# Substitutions in a minibinder against a histidine kinase

The target is a histidine kinase from Eubacteriales, possibly a single domain of it.

Target sequence: MDTALANGDFLLGPTGFPRRVSGQEELLQRATIRLRVPQGVFAYQPELGSRIHTLRPDTVDKEANALAMAQEALREMPQVQVKGVSCSGTVPMVVQIQLVWEDGGAEVEVICDGDI

Starting binder sequence: RKHLAEAIKMALEAFANGNRFEDSGDRLPKPGSPENRRALREMLDNIQARYPNNPDIQDAVEEMRRRFLQ

All structures and all changes in binding described here are computed predictions, unconfirmed by measurement.

## Alanine 39 to tyrosine

The starting binder is the initial baseline. Its Ala39, in the second helix, rests against target Tyr44, and the first mutant changes it to tyrosine. The substitution is predicted to be harmless but no improvement, so the baseline stands. The larger side chain finds no partner beyond target Tyr44, which may be why it adds nothing.

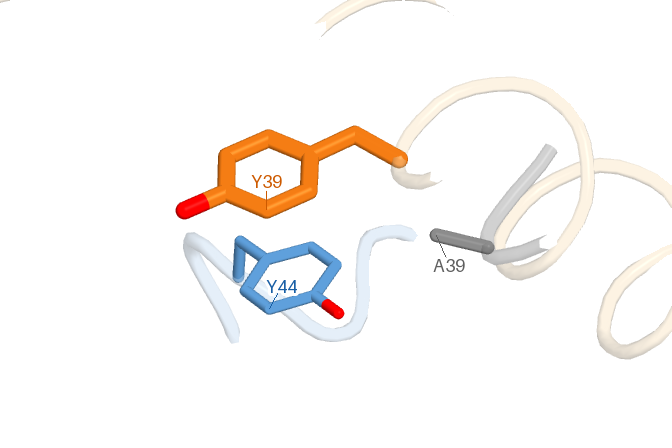
Alanine 39 to tyrosine, with the old side chain in gray, the new one in orange and target Tyr44 in blue. In every panel, a dashed line is a polar contact in that particular model; some don't hold up in repeat predictions, and the text doesn't count them.

## Arginine 50 to lysine

Binder Arg50, also in the second helix, lies against target Val41. Changing it to lysine is predicted to be neutral, and arginine stays. Lysine keeps the positive charge but only grazes Val41, suggesting that this contact contributes little.

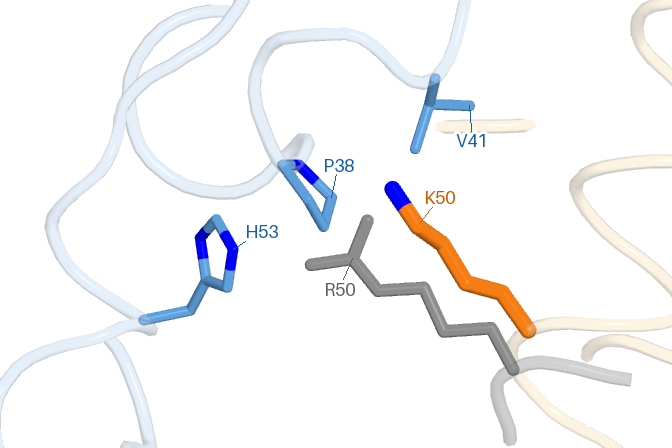
Arginine 50 to lysine, with target Pro38, Val41 and His53.

## Phenylalanine 15 to methionine

In the binder's first helix, Phe15 contacts target Tyr44 and is replaced by methionine. Predicted binding is about the same, and the mutant is set aside. Methionine meets target Phe42 instead, while binder Leu28 picks up target Tyr44, so the hydrophobic contact seems to be redistributed.

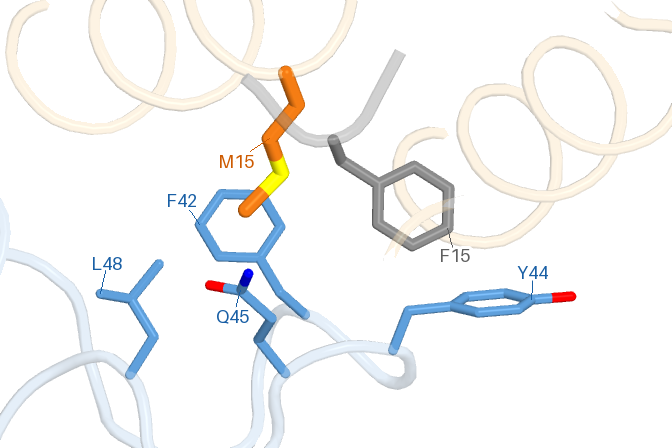
Phenylalanine 15 to methionine, with target Phe42, Tyr44, Gln45 and Leu48.

## Leucine 28 to glutamine

Glutamine replaces Leu28, a binder loop residue that leans on target Gln45. The prediction is neutral, leaving the baseline unchanged. The new side chain hardly reaches Gln45, but binder Phe21 leaves target Ile33 to touch it, perhaps compensating.

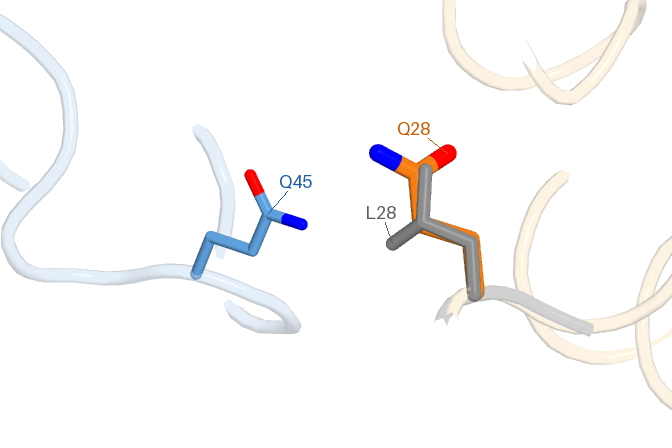
Leucine 28 to glutamine near target Gln45, with the old binder superimposed on the new pose.

## Histidine 3 to tryptophan

Binder His3, early in the first helix, touches target Arg36. Tryptophan here is predicted to be merely harmless and is not kept. Its larger ring retains Arg36 and reaches target Val110 and Ile111. The contacts do not explain why this wider coverage brings no gain.

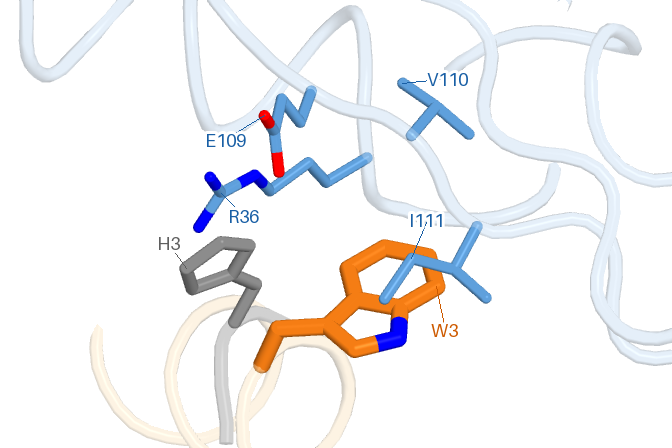
Histidine 3 to tryptophan, with target Arg36, Glu109, Val110 and Ile111.

## Aspartate 23 to asparagine

Asp23, in the binder's loop, has no stable target contact, and changing it to asparagine removes its charge. The mutant is predicted to be neutral, so aspartate remains. Asparagine hydrogen-bonds to target Arg30 and the backbone of target Glu76. Such bonds may do little more than replace bonds to water.

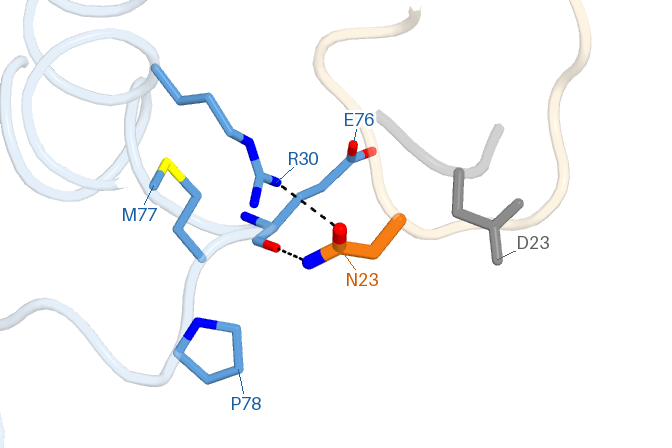
Aspartate 23 to asparagine, with target Arg30, Glu76, Met77 and Pro78.

## Glutamate 13 to aspartate and leucine 28 to methionine

This mutant shortens binder Glu13, a first-helix residue with no steady target partner, to aspartate, and changes binder Leu28, beside target Gln45, to methionine. The pair is predicted to be harmless, without displacing the baseline. Asp13 also lacks a partner, and Met28 only brushes Gln45, which binder Phe21 now contacts. These conservative substitutions probably leave the interface chemistry much as it was.

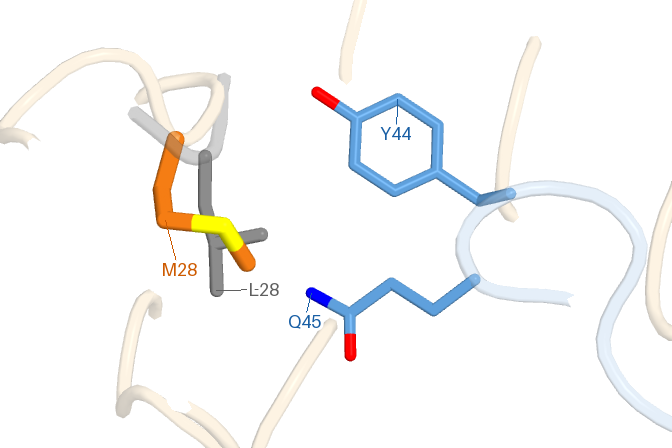
Leucine 28 to methionine near target Tyr44 and Gln45, with the old binder overlaid on the new pose.

## Glutamate 22 to lysine

Binder Glu22 sits in the loop near the like charge of target Glu76. Reversing its charge with lysine is predicted to make no difference and is not adopted. Lysine removes that pairing and touches target Gln45, but binder His3 loses target Arg36, so gains and losses may cancel.

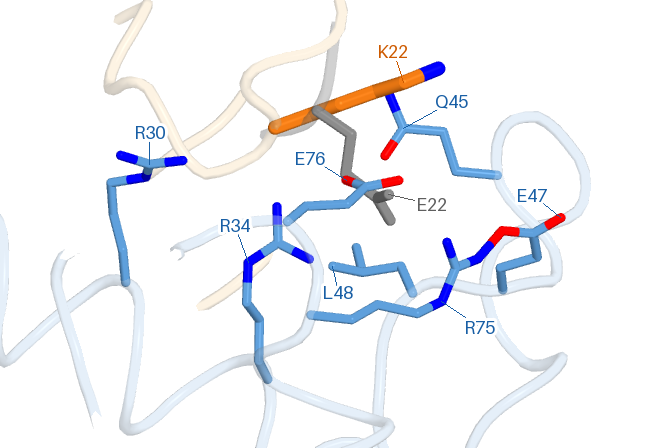
Glutamate 22 to lysine, with target residues including Arg30, Arg34, Gln45 and Glu76.

## Isoleucine 8 to leucine and methionine 10 to valine

In the binder's first helix, Ile8 becomes leucine and Met10 becomes valine. The isoleucine skims target Val37 and Phe42, while the methionine lies against target Phe10, Gln29 and Ile33. The combined prediction is neutral, and neither is kept. Leu8 settles against Val37 and Phe42, whereas the shorter Val10 retains only Ile33. Closer packing at one site may offset poorer packing at the other.

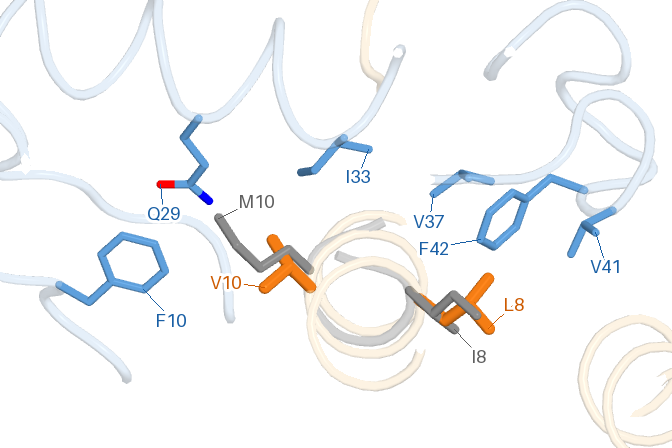
Isoleucine 8 to leucine and methionine 10 to valine, with target residues including Phe10, Ile33, Val37 and Phe42.

## Proline 29 to serine

Serine replaces binder Pro29, a loop residue without a lasting target contact. This is predicted to be harmless, and the baseline holds. Serine also stays clear of the target, although binder Ala11 gains contact with target Ile33. The loop apparently does not depend on proline's rigidity.

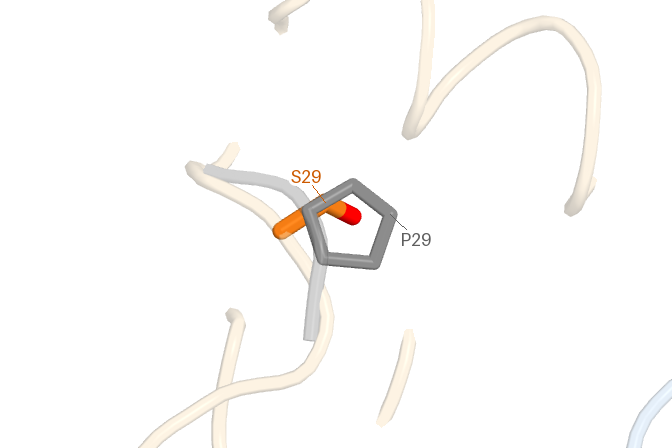
Proline 29 to serine, with the old binder overlaid on the new pose and no target residue near enough to draw.

## Alanine 11 to leucine and glutamate 13 to leucine

Leucine replaces both Ala11 and Glu13 in the binder's first helix. The alanine touches target Phe42, and the glutamate has no steady partner. Together the substitutions are predicted to be helpful, and this mutant becomes the baseline.

Leu11 fits against target Val37, Val41 and Phe42, and Leu13 against target Leu5, Asp9 and Phe10. The binder shifts, bringing its Glu6 to target Asn7 and its Lys9 into a hydrogen bond with the backbone of target Gly8. Binder Leu12 and Phe21 lose target Phe42 and Ile33, respectively. Burial of more hydrophobic surface is the likely benefit, but neither leucine can be credited alone.

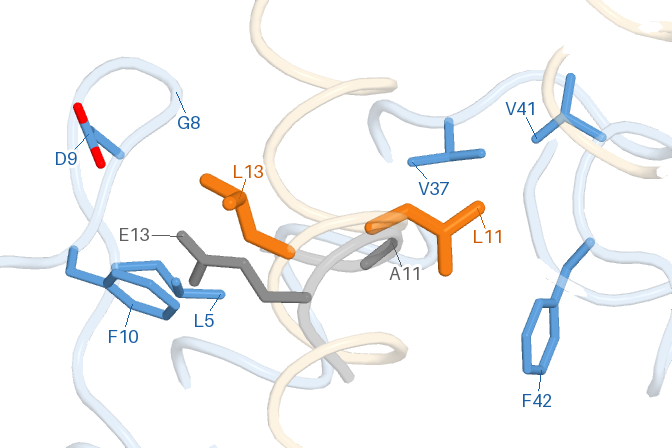
Alanine 11 to leucine and glutamate 13 to leucine, with target residues including Leu5, Phe10, Val37, Val41 and Phe42.

## Phenylalanine 21 to tryptophan and alanine 39 to leucine

The binder's loop residue Phe21, now against target Phe42 and Leu48, becomes tryptophan, and its Ala39, against target Tyr44, becomes leucine. Predicted binding matches the baseline, so neither is carried forward. Both keep their partners, and Trp21 adds a hydrogen bond to target Gln45. That gain may be offset as binder His3 loses target Arg36 and binder Leu11 loses target Val41.

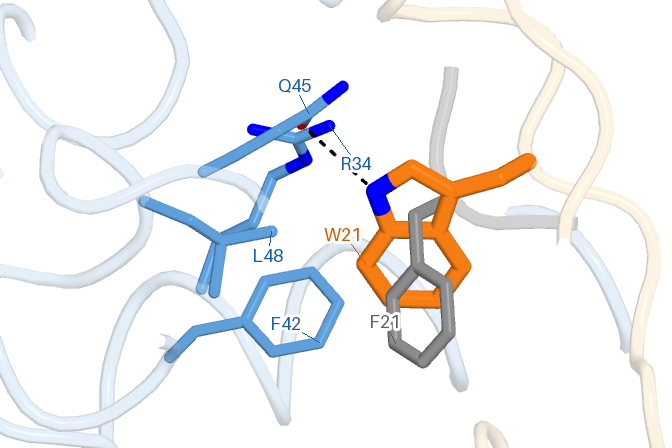
Phenylalanine 21 to tryptophan, with target Arg34, Phe42, Gln45 and Leu48.

## Asparagine 19 to tyrosine

Binder Asn19, in the loop, touches target Asp2 and Thr3 and hydrogen-bonds to the latter's backbone. Changing it to tyrosine is predicted to be very helpful, giving a new baseline.

The ring lies against target Thr3, Phe10 and Pro18, plausibly covering nonpolar surface that the small amide could not. Elsewhere, binder His3 hydrogen-bonds to target Arg36, and binder Leu4 and Ile8 reach target His53 and Pro38, respectively. These gains appear to outweigh the contacts lost by binder Leu11, Asn17 and Phe21.

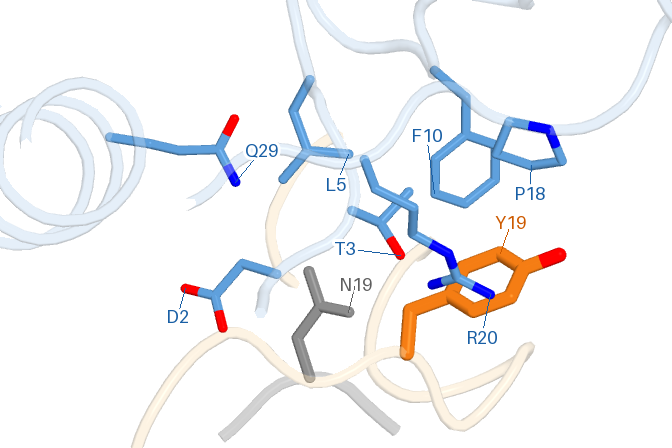
Asparagine 19 to tyrosine, with target residues including Asp2, Thr3, Phe10 and Pro18.

## Arginine 1 to serine

Serine replaces the binder's N-terminal Arg1, which hydrogen-bonds to target Asp113 through its backbone. The substitution is predicted to be helpful and joins the baseline. Serine both nestles against Asp113 and hydrogen-bonds to it, so a short polar side chain may fit this acidic site better than a long one. Farther away, the backbone of binder Arg20 bonds to target Arg30 and binder Phe21 regains target Leu48, while binder His3 loses target Arg36.

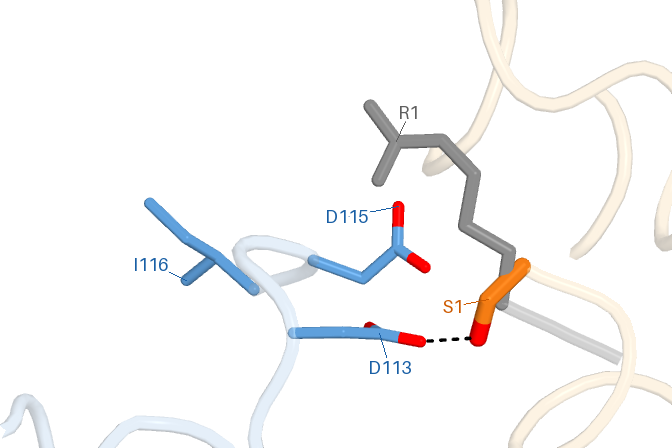
Arginine 1 to serine, with target Asp113, Asp115 and Ile116.

## Glutamate 6 to serine and leucine 13 to histidine

In the binder's first helix, Glu6, touching target Asn7 and Gly8, becomes serine, and Leu13, touching target Asp9 and Phe10, becomes histidine. The pair is predicted to be neutral and is dropped. Ser6 keeps only Asn7, His13 keeps the leucine's partners, and binder Asp23 gains a salt bridge to target Arg30. A ring may be able to cover much the same surface as leucine here.

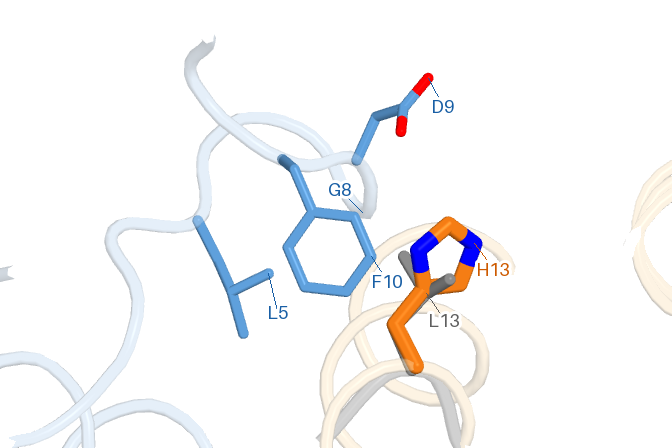
Leucine 13 to histidine, with target Leu5, Gly8, Asp9 and Phe10.

## Phenylalanine 15 to valine

Binder Phe15 now contacts target Phe42 and Tyr44. Valine in its place is predicted to be helpful, and the mutant becomes the baseline. Valine keeps only Phe42, but binder Leu11 regains target Val41, and binder Ser1 and Tyr19 gain hydrogen bonds to target Asp115 and Gln29, respectively. A compact side chain may let the rest of the binder settle more closely. Methionine, neutral earlier, is longer and was tried before the pose shifted.

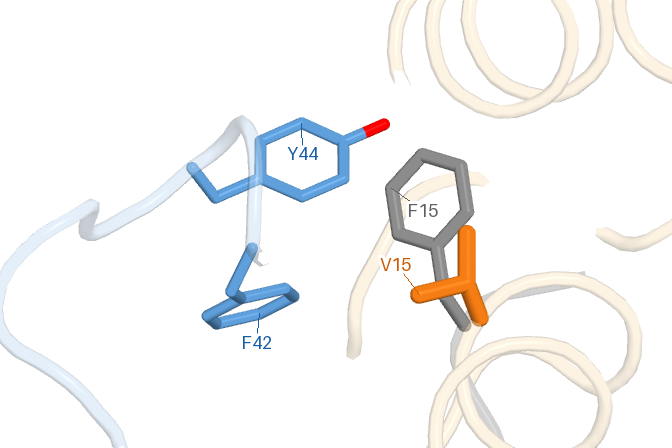
Phenylalanine 15 to valine, with target Phe42 and Tyr44.

## Leucine 4 to threonine

Threonine replaces binder Leu4, which extends from the first helix to target Pro38, His53 and Asp115. The substitution is predicted to be very harmful, and leucine stays. Of those partners, threonine reaches only Pro38. Hydrogen bonds also disappear from binder Ser1 to target Asp115, binder Tyr19 to target Gln29, and the binder's Arg20 backbone to target Asp2. Despite new contacts at binder Ala7 and Met10, the shorter, more polar residue probably fails to anchor this end of the helix.

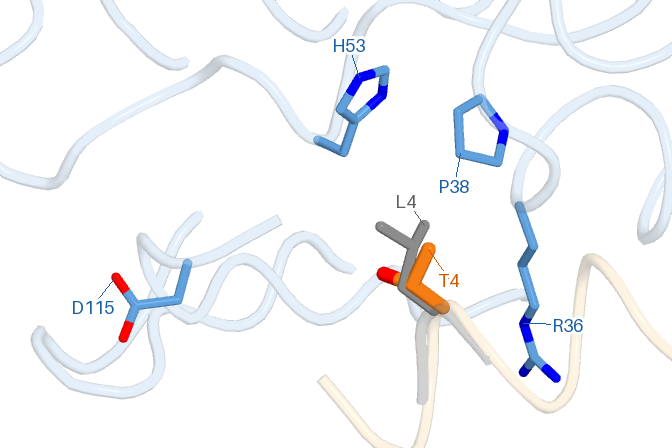
Leucine 4 to threonine, with target Arg36, Pro38, His53 and Asp115.

## The resulting binder and the target's preferences

The best design carries arginine 1 to serine, alanine 11 to leucine, glutamate 13 to leucine, phenylalanine 15 to valine and asparagine 19 to tyrosine. It is predicted to bind far better than the starting binder, with a confidently modelled interface.

Final binder sequence: SKHLAEAIKMLLLAVANGYRFEDSGDRLPKPGSPENRRALREMLDNIQARYPNNPDIQDAVEEMRRRFLQ

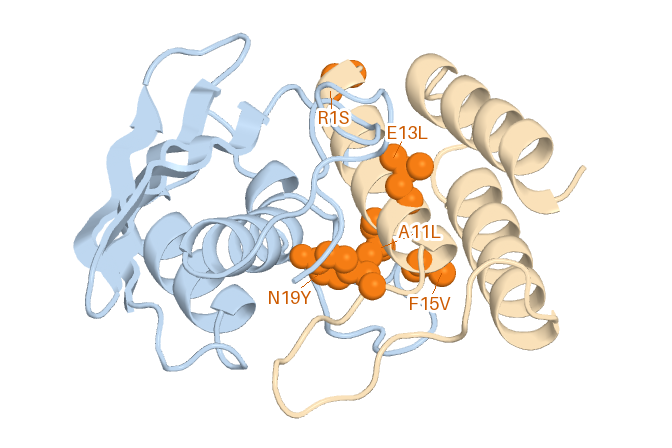
The final complex, with the target in pale blue, the binder in pale orange and the substituted side chains as orange spheres.

The predictions favor a binder whose first helix presents well-fitted hydrophobic side chains: Leu4 against target Pro38 and His53, Leu11 against target Val37, Val41 and Phe42, and a compact Val15 beside target Phe42. Binder Leu13 covers target Leu5, Asp9 and Phe10, although its benefit is seen only together with Leu11, and histidine is tolerated there in a double mutant.

Outside that helix, they favor serine at binder position 1, bonding to target Asp113 and Asp115, and tyrosine at position 19, which in the final model touches target Asp2 and Arg30 and bonds to target Gln29. Extra bulk at binder positions 3, 21 and 39 and altered charge at 22 and 23 bring no predicted gain in the mutants tried. The change they most clearly disfavor is trading the leucine at binder position 4 for a short polar side chain such as threonine.